Substitutions in an antibody Fv directed at a DUF6809 family protein

The target was a DUF6809 family protein from Intestinimonas: MPDYIRELYLLESESDRLPFREEADHRAVSLELDSCHTQIQKAMGKDFFERYYDLLSHQRDLEELTCFRHGFHLAVRLLLG

The starting Fv, numbered sequentially along its heavy and light chains, was: VH: QVQLVQSGAEVKKPGSSVKVSCKASGGSIILLIISWVRQAPGQGLEWMGWIRLDLRNTNYAQKFQGRVIITADESSNTAYMELNSLKSEDTAVYYCAKLQRYPGGLGSSGPGYALKIWGQGTMVTVSS VL: DIVLTQTPLSLPVSLGDQASISCRSSQSLLDSDGSSNFHWYLQKPGQSPKLLIYKISTLASGVPDRFSGSGSGTDFTLKISRVEAEDLGVYFCSQNLNRRTITFGAGTKLELK

A model of the two together, with the target as the first chain:
């Protein structure tokens, strides 16, 4: 059986429709994080930072899918139940 | 650092299939996004598709939909591109490349992707 | 599909010249959060392509500062302030606005006069 929730998440994510920037403070946190990223690159080098960022991004994608699936199931339960 | 090493050159007949391998080292294939790009002799670059093994995500260019199959095998740390029903127009160098994500801050816009690390290329010649 | 049109297709230069390459997109490359997945690659003779500039203007590691990128929306430009022999080759622009597909421009060959 195809995993339609995963497919929907991928469509939304790949089309850049997940609205993270609508959250309050997202911009401010991102600017602080950019500063931290700069310090890490200075201290550990570019190659280390790129590997770190790849892993961080990978984990974020997995967590996004997990949250998307869970939220979808909760919405169904609330509407039907 | 991740490196990508591709299988050797192949000569194929029209109507047959080819499967090109792309072995990763310096990182696990499950953590990579691998694109396939081809270049016919004297021509430009043509994106064929990409795979991300962990999310079971494959995307194919419309031109190749139905003819291309992109897979990956964690145990051998290798990605594959199979192109079916070969024609002479499919004669090209086939590259695999790692897609790199980089930070998106508000000052630098959202997330960016670029093809950062490329394999050496695999020449596939289709001739009768 | 988003089409990228590069001009010129061939750019003959002398060493030390300034060079400018344009890439025009058939539709805006600004996504919903203002980002642009627009990049430049250089392919030297007999080599694989390499990433030169990503996200319009950020130089990839090891790329000298005589290279610069600019633009927004539909119009993008690569500039080389003083062409050196190692800069010769074919320059490709690319985009992947919605992360679903990648397209490339046809390429601009930077070659000696």
């Amino acid at each position: 059986m195809p995993d339609y929730i995963r497919e929907l998440y991928l469509l939304e994510s790949e089309s850049d429709r997940l609205p993270f920037r609508e959250e309050a403070d997202h911009r401010a946190v991102s600017l602080e994080l950019d500063s931290c990223h700069t310090q890490i690159q200075k201290a550990m080098g570019k190659d280390f930072f790129e590997r770190y960022y790849d892993l961080l991004s990978h984990q974020r994608d997995l967590e996004e899918l997990t949250c998307f699936r869970h939220g979808f199931h909760l919405a169904v339960r609330l509407l039907l139940g | 650092q991740v490196q990508l090493v591709q299988s050797g050159a192949e000569v194929k007949k029209p109507g047959s299939s080819v499967k090109v391998s792309c072995k990763a080292s310096g990182g696990s294939i499950i953590l990579l996004i691998i694109s396939w790009v081809r270049q016919a002799p004297g021509q430009g670059l043509e994106w064929m598709g990409w795979i991300r093994l962990d999310l079971r995500n494959t995307n194919y260019a419309q031109k190749f939909q139905g003819r291309v199959i992109i897979t990956a095998d964690e145990s051998s740390n290798t990605a594959y591109m199979e192109l079916n029903s070969l024609k002479s127009e499919d004669t090209a160098v086939y590259y695999c490349a790692k897609l790199q994500r980089y930070p998106g801050g508000l000052g630098s816009s959202g997330p960016g992707y670029a093809l950062k690390i490329w394999g050496q290329g695999t020449m596939v010649t289709v001739s009768s | 599909d988003i089409v990228l049109t590069q001009t010129p297709l061939s750019l003959p230069v002398s060493l030390g010249d300034q060079a400018s390459i344009s890439c025009r997109s058939s539709q805006s490359l600004l996504d919903s959060d203002g980002s642009s997945n627009f990049h430049w690659y250089l392919q030297k003779p007999g080599q694989s392509p390499k990433l030169l500039i990503y996200k319009i203007s950020t130089l990839a590691s090891g790329v000298p500062d005589r290279f610069s990128g600019s633009g927004s929306g539909t119009d993008f430009t690569l500039k080389i302030s003083r062409v050196e022999a190692e800069d010769l080759g074919v320059y490709f622009c690319s985009q992947n606005l919605n992360r679903r597909t990648i397209t490339f421009g046809a390429g601009t060959k930077l070659e000696l006069k």

All structures and changes in binding described here were computed rather than measured.

1. After heavy R56Q in CDR-H2 and heavy L106I in CDR-H3, predicted affinity was about the same. Glutamine removed a positive charge beside target R6 and instead packed against and hydrogen-bonded to that residue, while isoleucine gained contact with target L31. These apparently favorable contacts did not explain the flat result, and the starting Fv remained the working design.

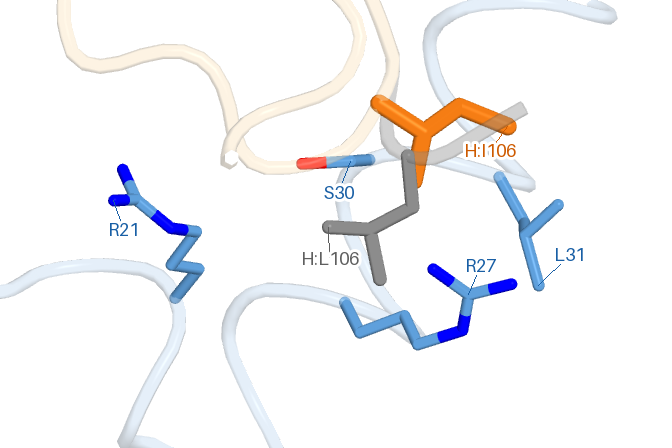
Heavy L106I near target R21, R27, S30 and L31, with the old side chain gray, the new one orange and target residues blue. Here and below, any dashes link polar atoms that lie close in one sampled model; some don't hold up in repeat predictions, and the text doesn't count them.

2. Two substitutions were made: heavy R101H in CDR-H3 and light D33Y in CDR-L1. The predicted outcome was an improvement. Histidine gave up a salt bridge to target D61 but hydrogen-bonded to target D54 and extended the packing from target Y53 and S57 to D54 and H58, suggesting that a compact polar ring suited this helix. Tyrosine traded a salt bridge to target R21 for glancing contacts, while neighboring light S32 gained backbone hydrogen bonds. Both substitutions were carried forward, their separate contributions unknown.

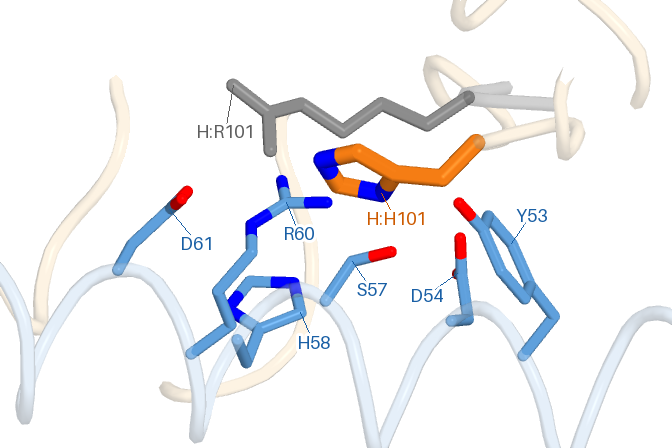
Heavy R101H with target Y53, D54, S57, H58 and D61.

3. With heavy N57A in CDR-H2 and the reversion light Y33D, the complex was expected to form about as readily. Alanine lost a hydrogen bond to target E14 and most contact with target L10, while aspartate restored the salt bridge to target R21. This hinted that heavy H101 had supplied the earlier gain, although the accompanying alanine left doubt. Neither substitution was kept.

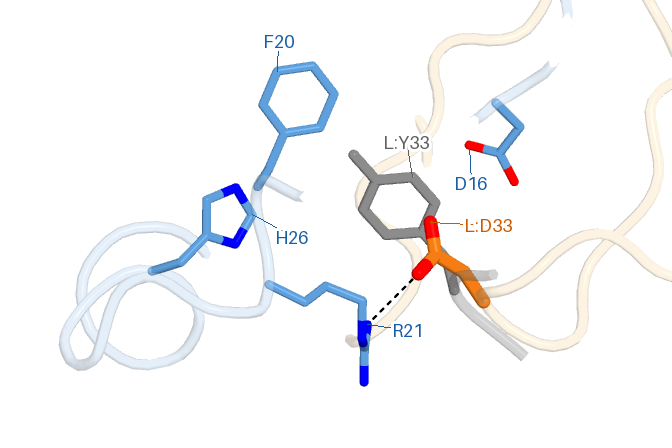
Light Y33D with target D16, F20, R21 and H26.

4. The mutant with heavy G105S in CDR-H3 and light N98R in CDR-L3 was predicted to be comparable to the working design. Serine, like glycine, only grazed target D34. Arginine stayed at the margin of target E14 and S15, finding no salt bridge despite the nearby acid. Both were set aside.

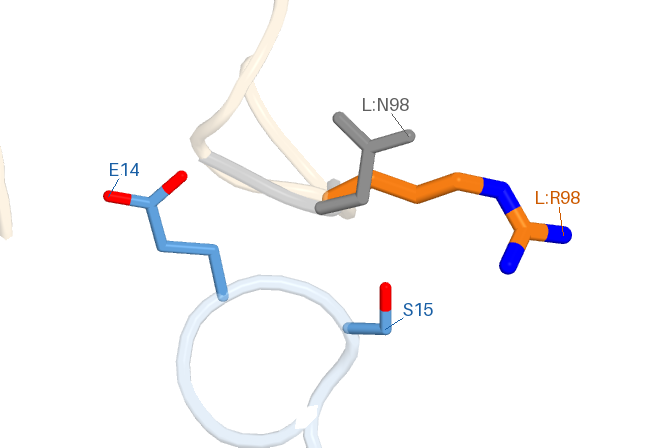
Light N98R near target E14 and S15.

5. Modelled binding strength with heavy K116T in CDR-H3 and light R99I in CDR-L3 seemed level with that of the working design. Threonine lost salt bridges to target D47 and E50, and isoleucine lost hydrogen bonds to target S13 while still resting against target E14. A new salt bridge from heavy R52 to target E14 may have compensated. The pair was not retained.

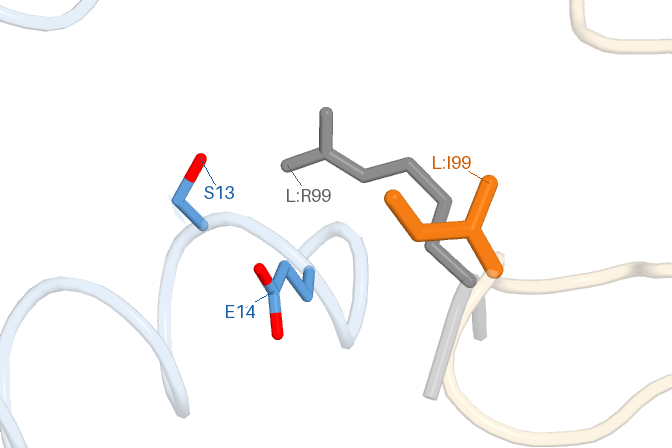
Light R99I beside target S13 and E14.

6. For the mutant with heavy R56K and, in CDR-H3, heavy G107N, the interface was predicted to bind no differently. Lysine preserved the positive charge beside target R6 and exchanged a backbone hydrogen bond for packing. Asparagine lost glycine's backbone hydrogen bond to target D34. Neither bond appeared essential, and the working design stood.

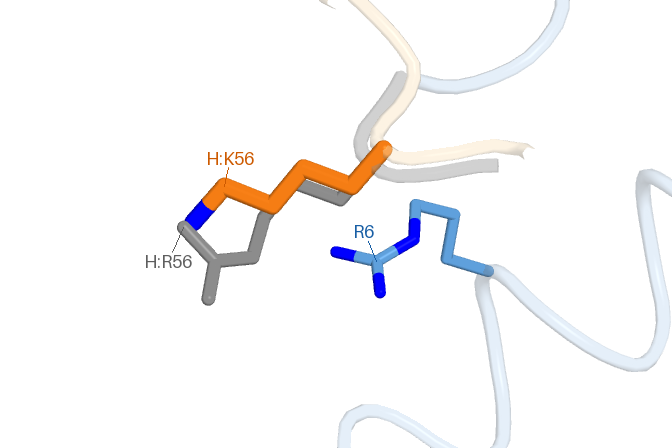
Heavy R56K beside target R6.

7. After light D31H in CDR-L1, predicted affinity was lower. Aspartate had only brushed target D16, and histidine made no lasting contact. However, the pose shifted and neighboring light S32 lost its hydrogen bonds to target D16. The aspartate may therefore have acted indirectly by positioning its loop, and it was retained.

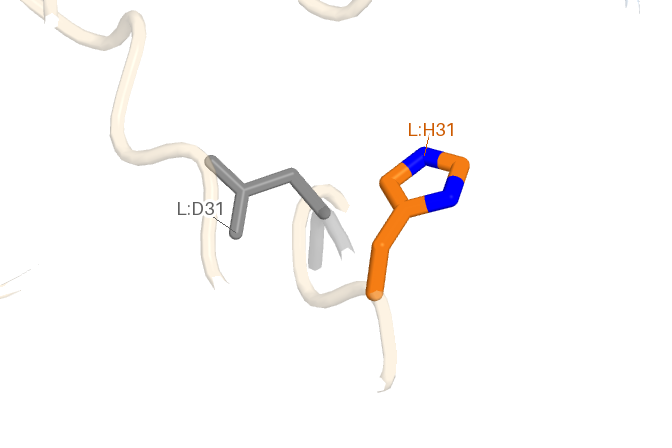
Light D31H, with the old binder laid onto the new pose.

8. The next substitutions were heavy L31F in CDR-H1 and heavy L55T in CDR-H2. The computed outcome was a large decline in binding. Phenylalanine lost the backbone hydrogen bond to target H58. Threonine touched target R6 but lost the backbone bond to it and leucine's packing against target L10 and L62. Heavy R52 also lost contacts with target H58 and D61. An oversized ring, reduced hydrophobic cover or both could have been responsible, and the mutant was discarded.

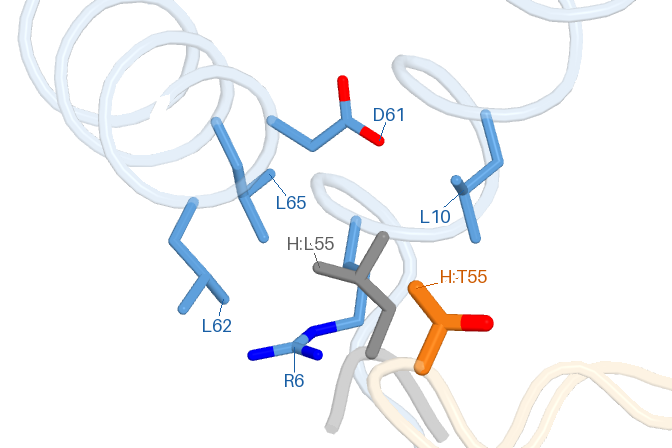
Heavy L55T with target R6, L10, D61, L62 and L65.

9. With heavy G110R in CDR-H3, the complex was expected to form more readily. Glycine had made no stable contact, and arginine only skimmed target S13 and D16. Elsewhere in the loop, heavy L106 gained a backbone hydrogen bond to target D34, heavy S109 met target F20, and heavy P111 packed against target Y53. The benefit thus seemed to come from reseating the loop, and the arginine joined the working design.

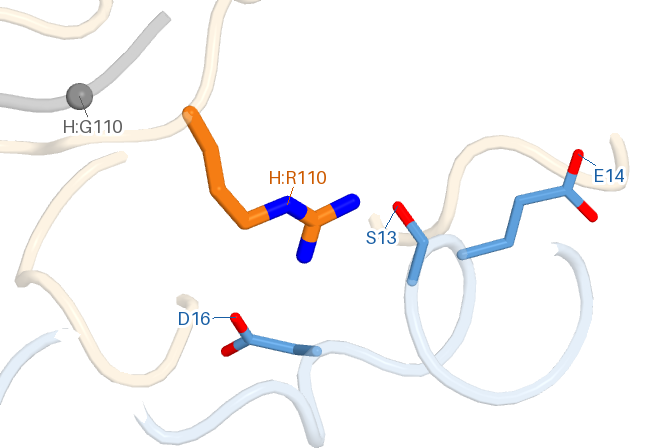
Heavy G110R near target S13, E14 and D16, with the old binder laid onto the new pose.

10. The mutant with heavy Y102F and L106P, both in CDR-H3, was a comparable binder by prediction. Phenylalanine lost tyrosine's packing against target E50. Proline, which lacks a backbone NH, gave up backbone hydrogen bonds to target R27 and D34. New contacts, including a hydrogen bond from light Y54 to target E50, may have offset these losses. Neither substitution was adopted.

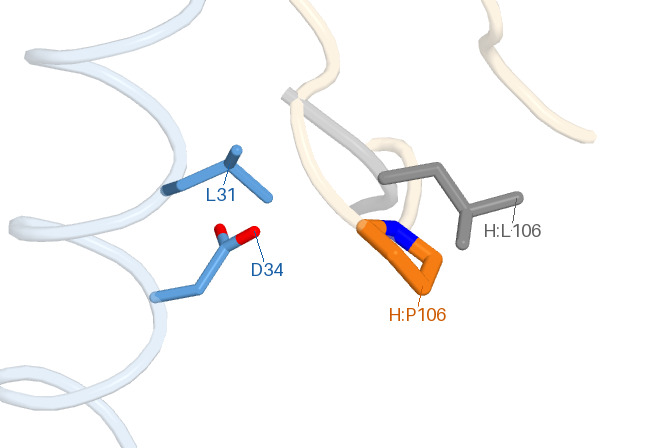
Heavy L106P near target L31 and D34.

11. Computed binding strength for the heavy L31I mutant seemed level with that of the working design. Isoleucine preserved the backbone hydrogen bond to target H58 and added packing against target L55 and H58. This CDR-H1 site apparently accepted either of these equally sized aliphatic residues, and leucine stayed.

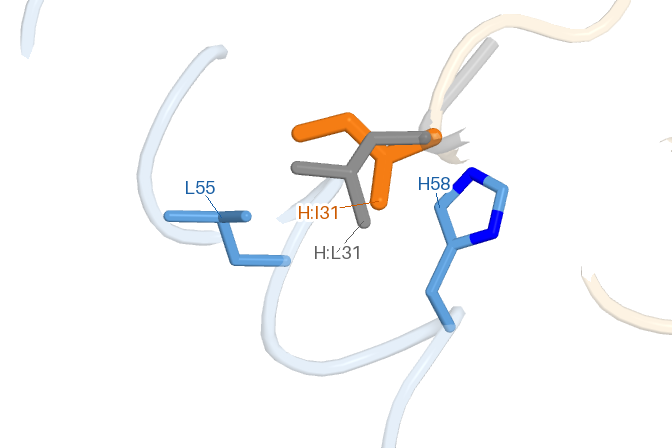
Heavy L31I beside target L55 and H58.

12. For the mutant with heavy R52D and L55N, both in CDR-H2, the interface was predicted to bind worse. Arginine had hydrogen-bonded to target H58 and formed a salt bridge with target D61; the shorter, negative aspartate did neither. Asparagine lost the backbone bond to target R6, and heavy N57 let go of target L10 and E14. Charge reversal was a plausible cause, but this mutant, like mutant 8, also lacked heavy L55. It was discarded.

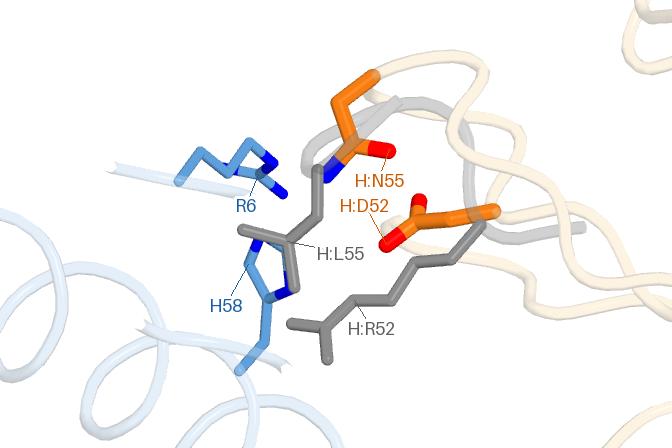
Heavy L55N and R52D with target R6 and H58, the old binder laid onto the new pose.

13. The binder next received heavy I30R in CDR-H1 and heavy S109G in CDR-H3. The outcome for predicted binding was an improvement. Heavy position 30 had no persistent target contact before or after. Glycine exchanged serine's packing against target F20 for a backbone hydrogen bond to target R60, perhaps through its greater conformational freedom. Heavy G107 also gained a backbone bond to target R21, and heavy R56 a salt bridge to target D3. Both substitutions were carried forward, and neither could be credited alone.

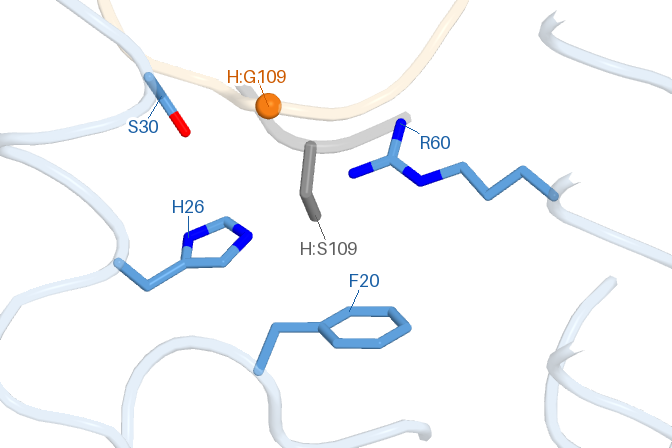
Heavy S109G with target F20, H26, S30 and R60.

14. With heavy L31I and L106P together, the complex was expected to form about as readily. Isoleucine again added packing against target H58, and proline again lost the backbone bonds to target R27 and D34. Light Y33 gained contacts with target F20 and H26. The result agreed with mutants 10 and 11, and the working design was unchanged.

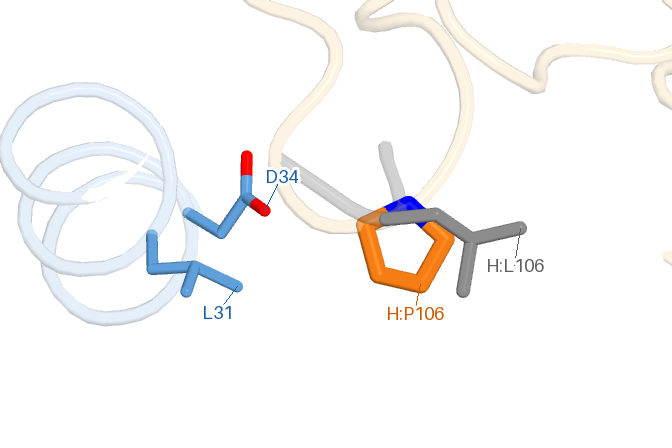
Heavy L106P beside target L31 and D34.

15. The mutant with heavy L31I and light N98R roughly matched the working design in predicted binding. Isoleucine lay against target H58, this time without the backbone hydrogen bond. Arginine made only marginal contact with target E14, S15 and D16, again without a salt bridge. Neither was kept.

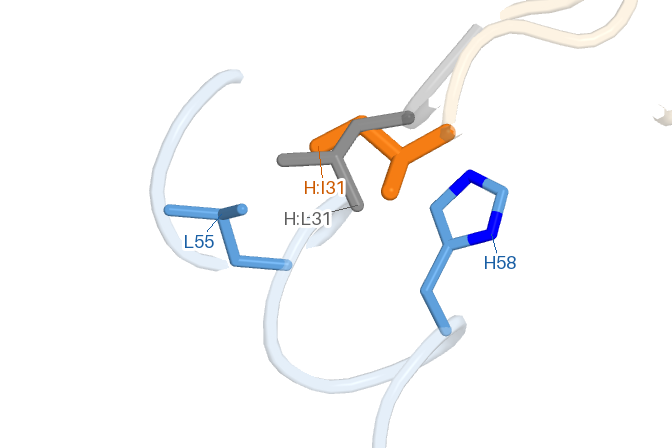
Heavy L31I near target L55 and H58.

16. Modelled binding strength for heavy Y102S in CDR-H3 seemed lower than for the working design. Serine lost the packing against target E50 and scarcely reached target Y53. Phenylalanine had lost the same packing in mutant 10 without a net penalty, so the aromatic ring may have mattered more than that contact, perhaps by supporting the loop. Tyrosine was retained.

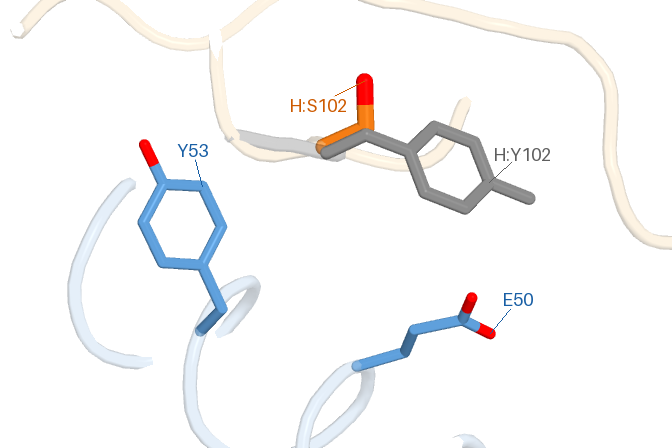
Heavy Y102S with target E50 and Y53.

17. For the light L97V mutant, the interface was predicted to bind no differently. This CDR-L3 leucine had no consistent target contact, and valine only grazed target D16, so shortening the side chain probably had little to disturb. The substitution was not adopted.

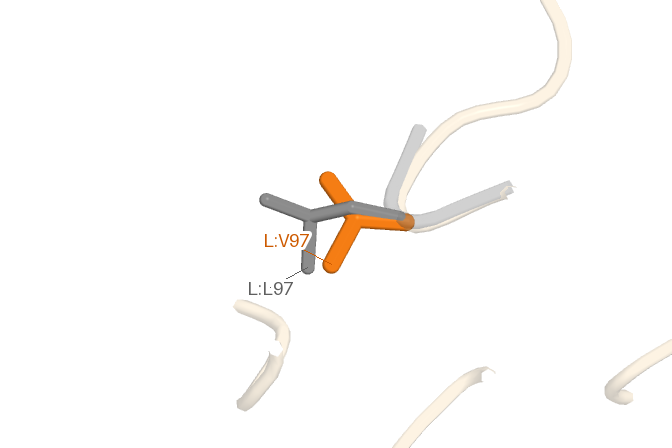
Close-up of light L97V.

The best design overall was mutant 13, which carried heavy I30R, R101H, S109G and G110R with light D33Y. Its interface was modelled with confidence, and it was predicted to bind far better than the starting Fv: VH: QVQLVQSGAEVKKPGSSVKVSCKASGGSIRLLIISWVRQAPGQGLEWMGWIRLDLRNTNYAQKFQGRVIITADESSNTAYMELNSLKSEDTAVYYCAKLQHYPGGLGSGRPGYALKIWGQGTMVTVSS VL: DIVLTQTPLSLPVSLGDQASISCRSSQSLLDSYGSSNFHWYLQKPGQSPKLLIYKISTLASGVPDRFSGSGSGTDFTLKISRVEAEDLGVYFCSQNLNRRTITFGAGTKLELK

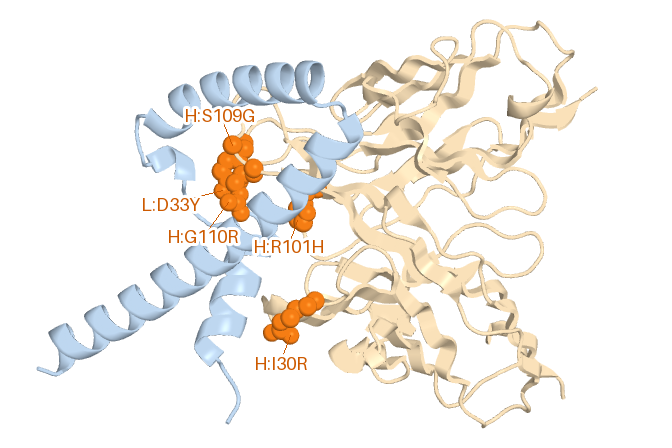
The final complex, with the target pale blue, the binder pale orange and side chains that differ from the start as orange spheres.

The predictions favored a CDR-H3 fitted along the target helix from E50 to E64. Heavy H101 supplied a compact, hydrogen-bonding ring at target D54, heavy Y102 an aromatic side chain, and heavy P103 and P111 packing against target Y53. Glycine at heavy 109 and arginine at heavy 110 appeared to help seat the loop, the arginine ultimately lying against target F20 and pairing with target E64.

Basic side chains met other target acids as well: heavy R52 paired with target D61, heavy K98 with target D54, and light R100 with target E14. Leucine or isoleucine suited heavy 31 beside target H58, and leucine suited heavy 55 beside target L10. Light S32 and Y33 engaged target D16 to R21, apparently supported by light D31.

The predictions disfavored serine at heavy 102 and histidine at light 31. They also argued against polar replacements for heavy L55 combined with either phenylalanine at heavy 31 or aspartate at heavy 52, although those substitutions were examined only in pairs.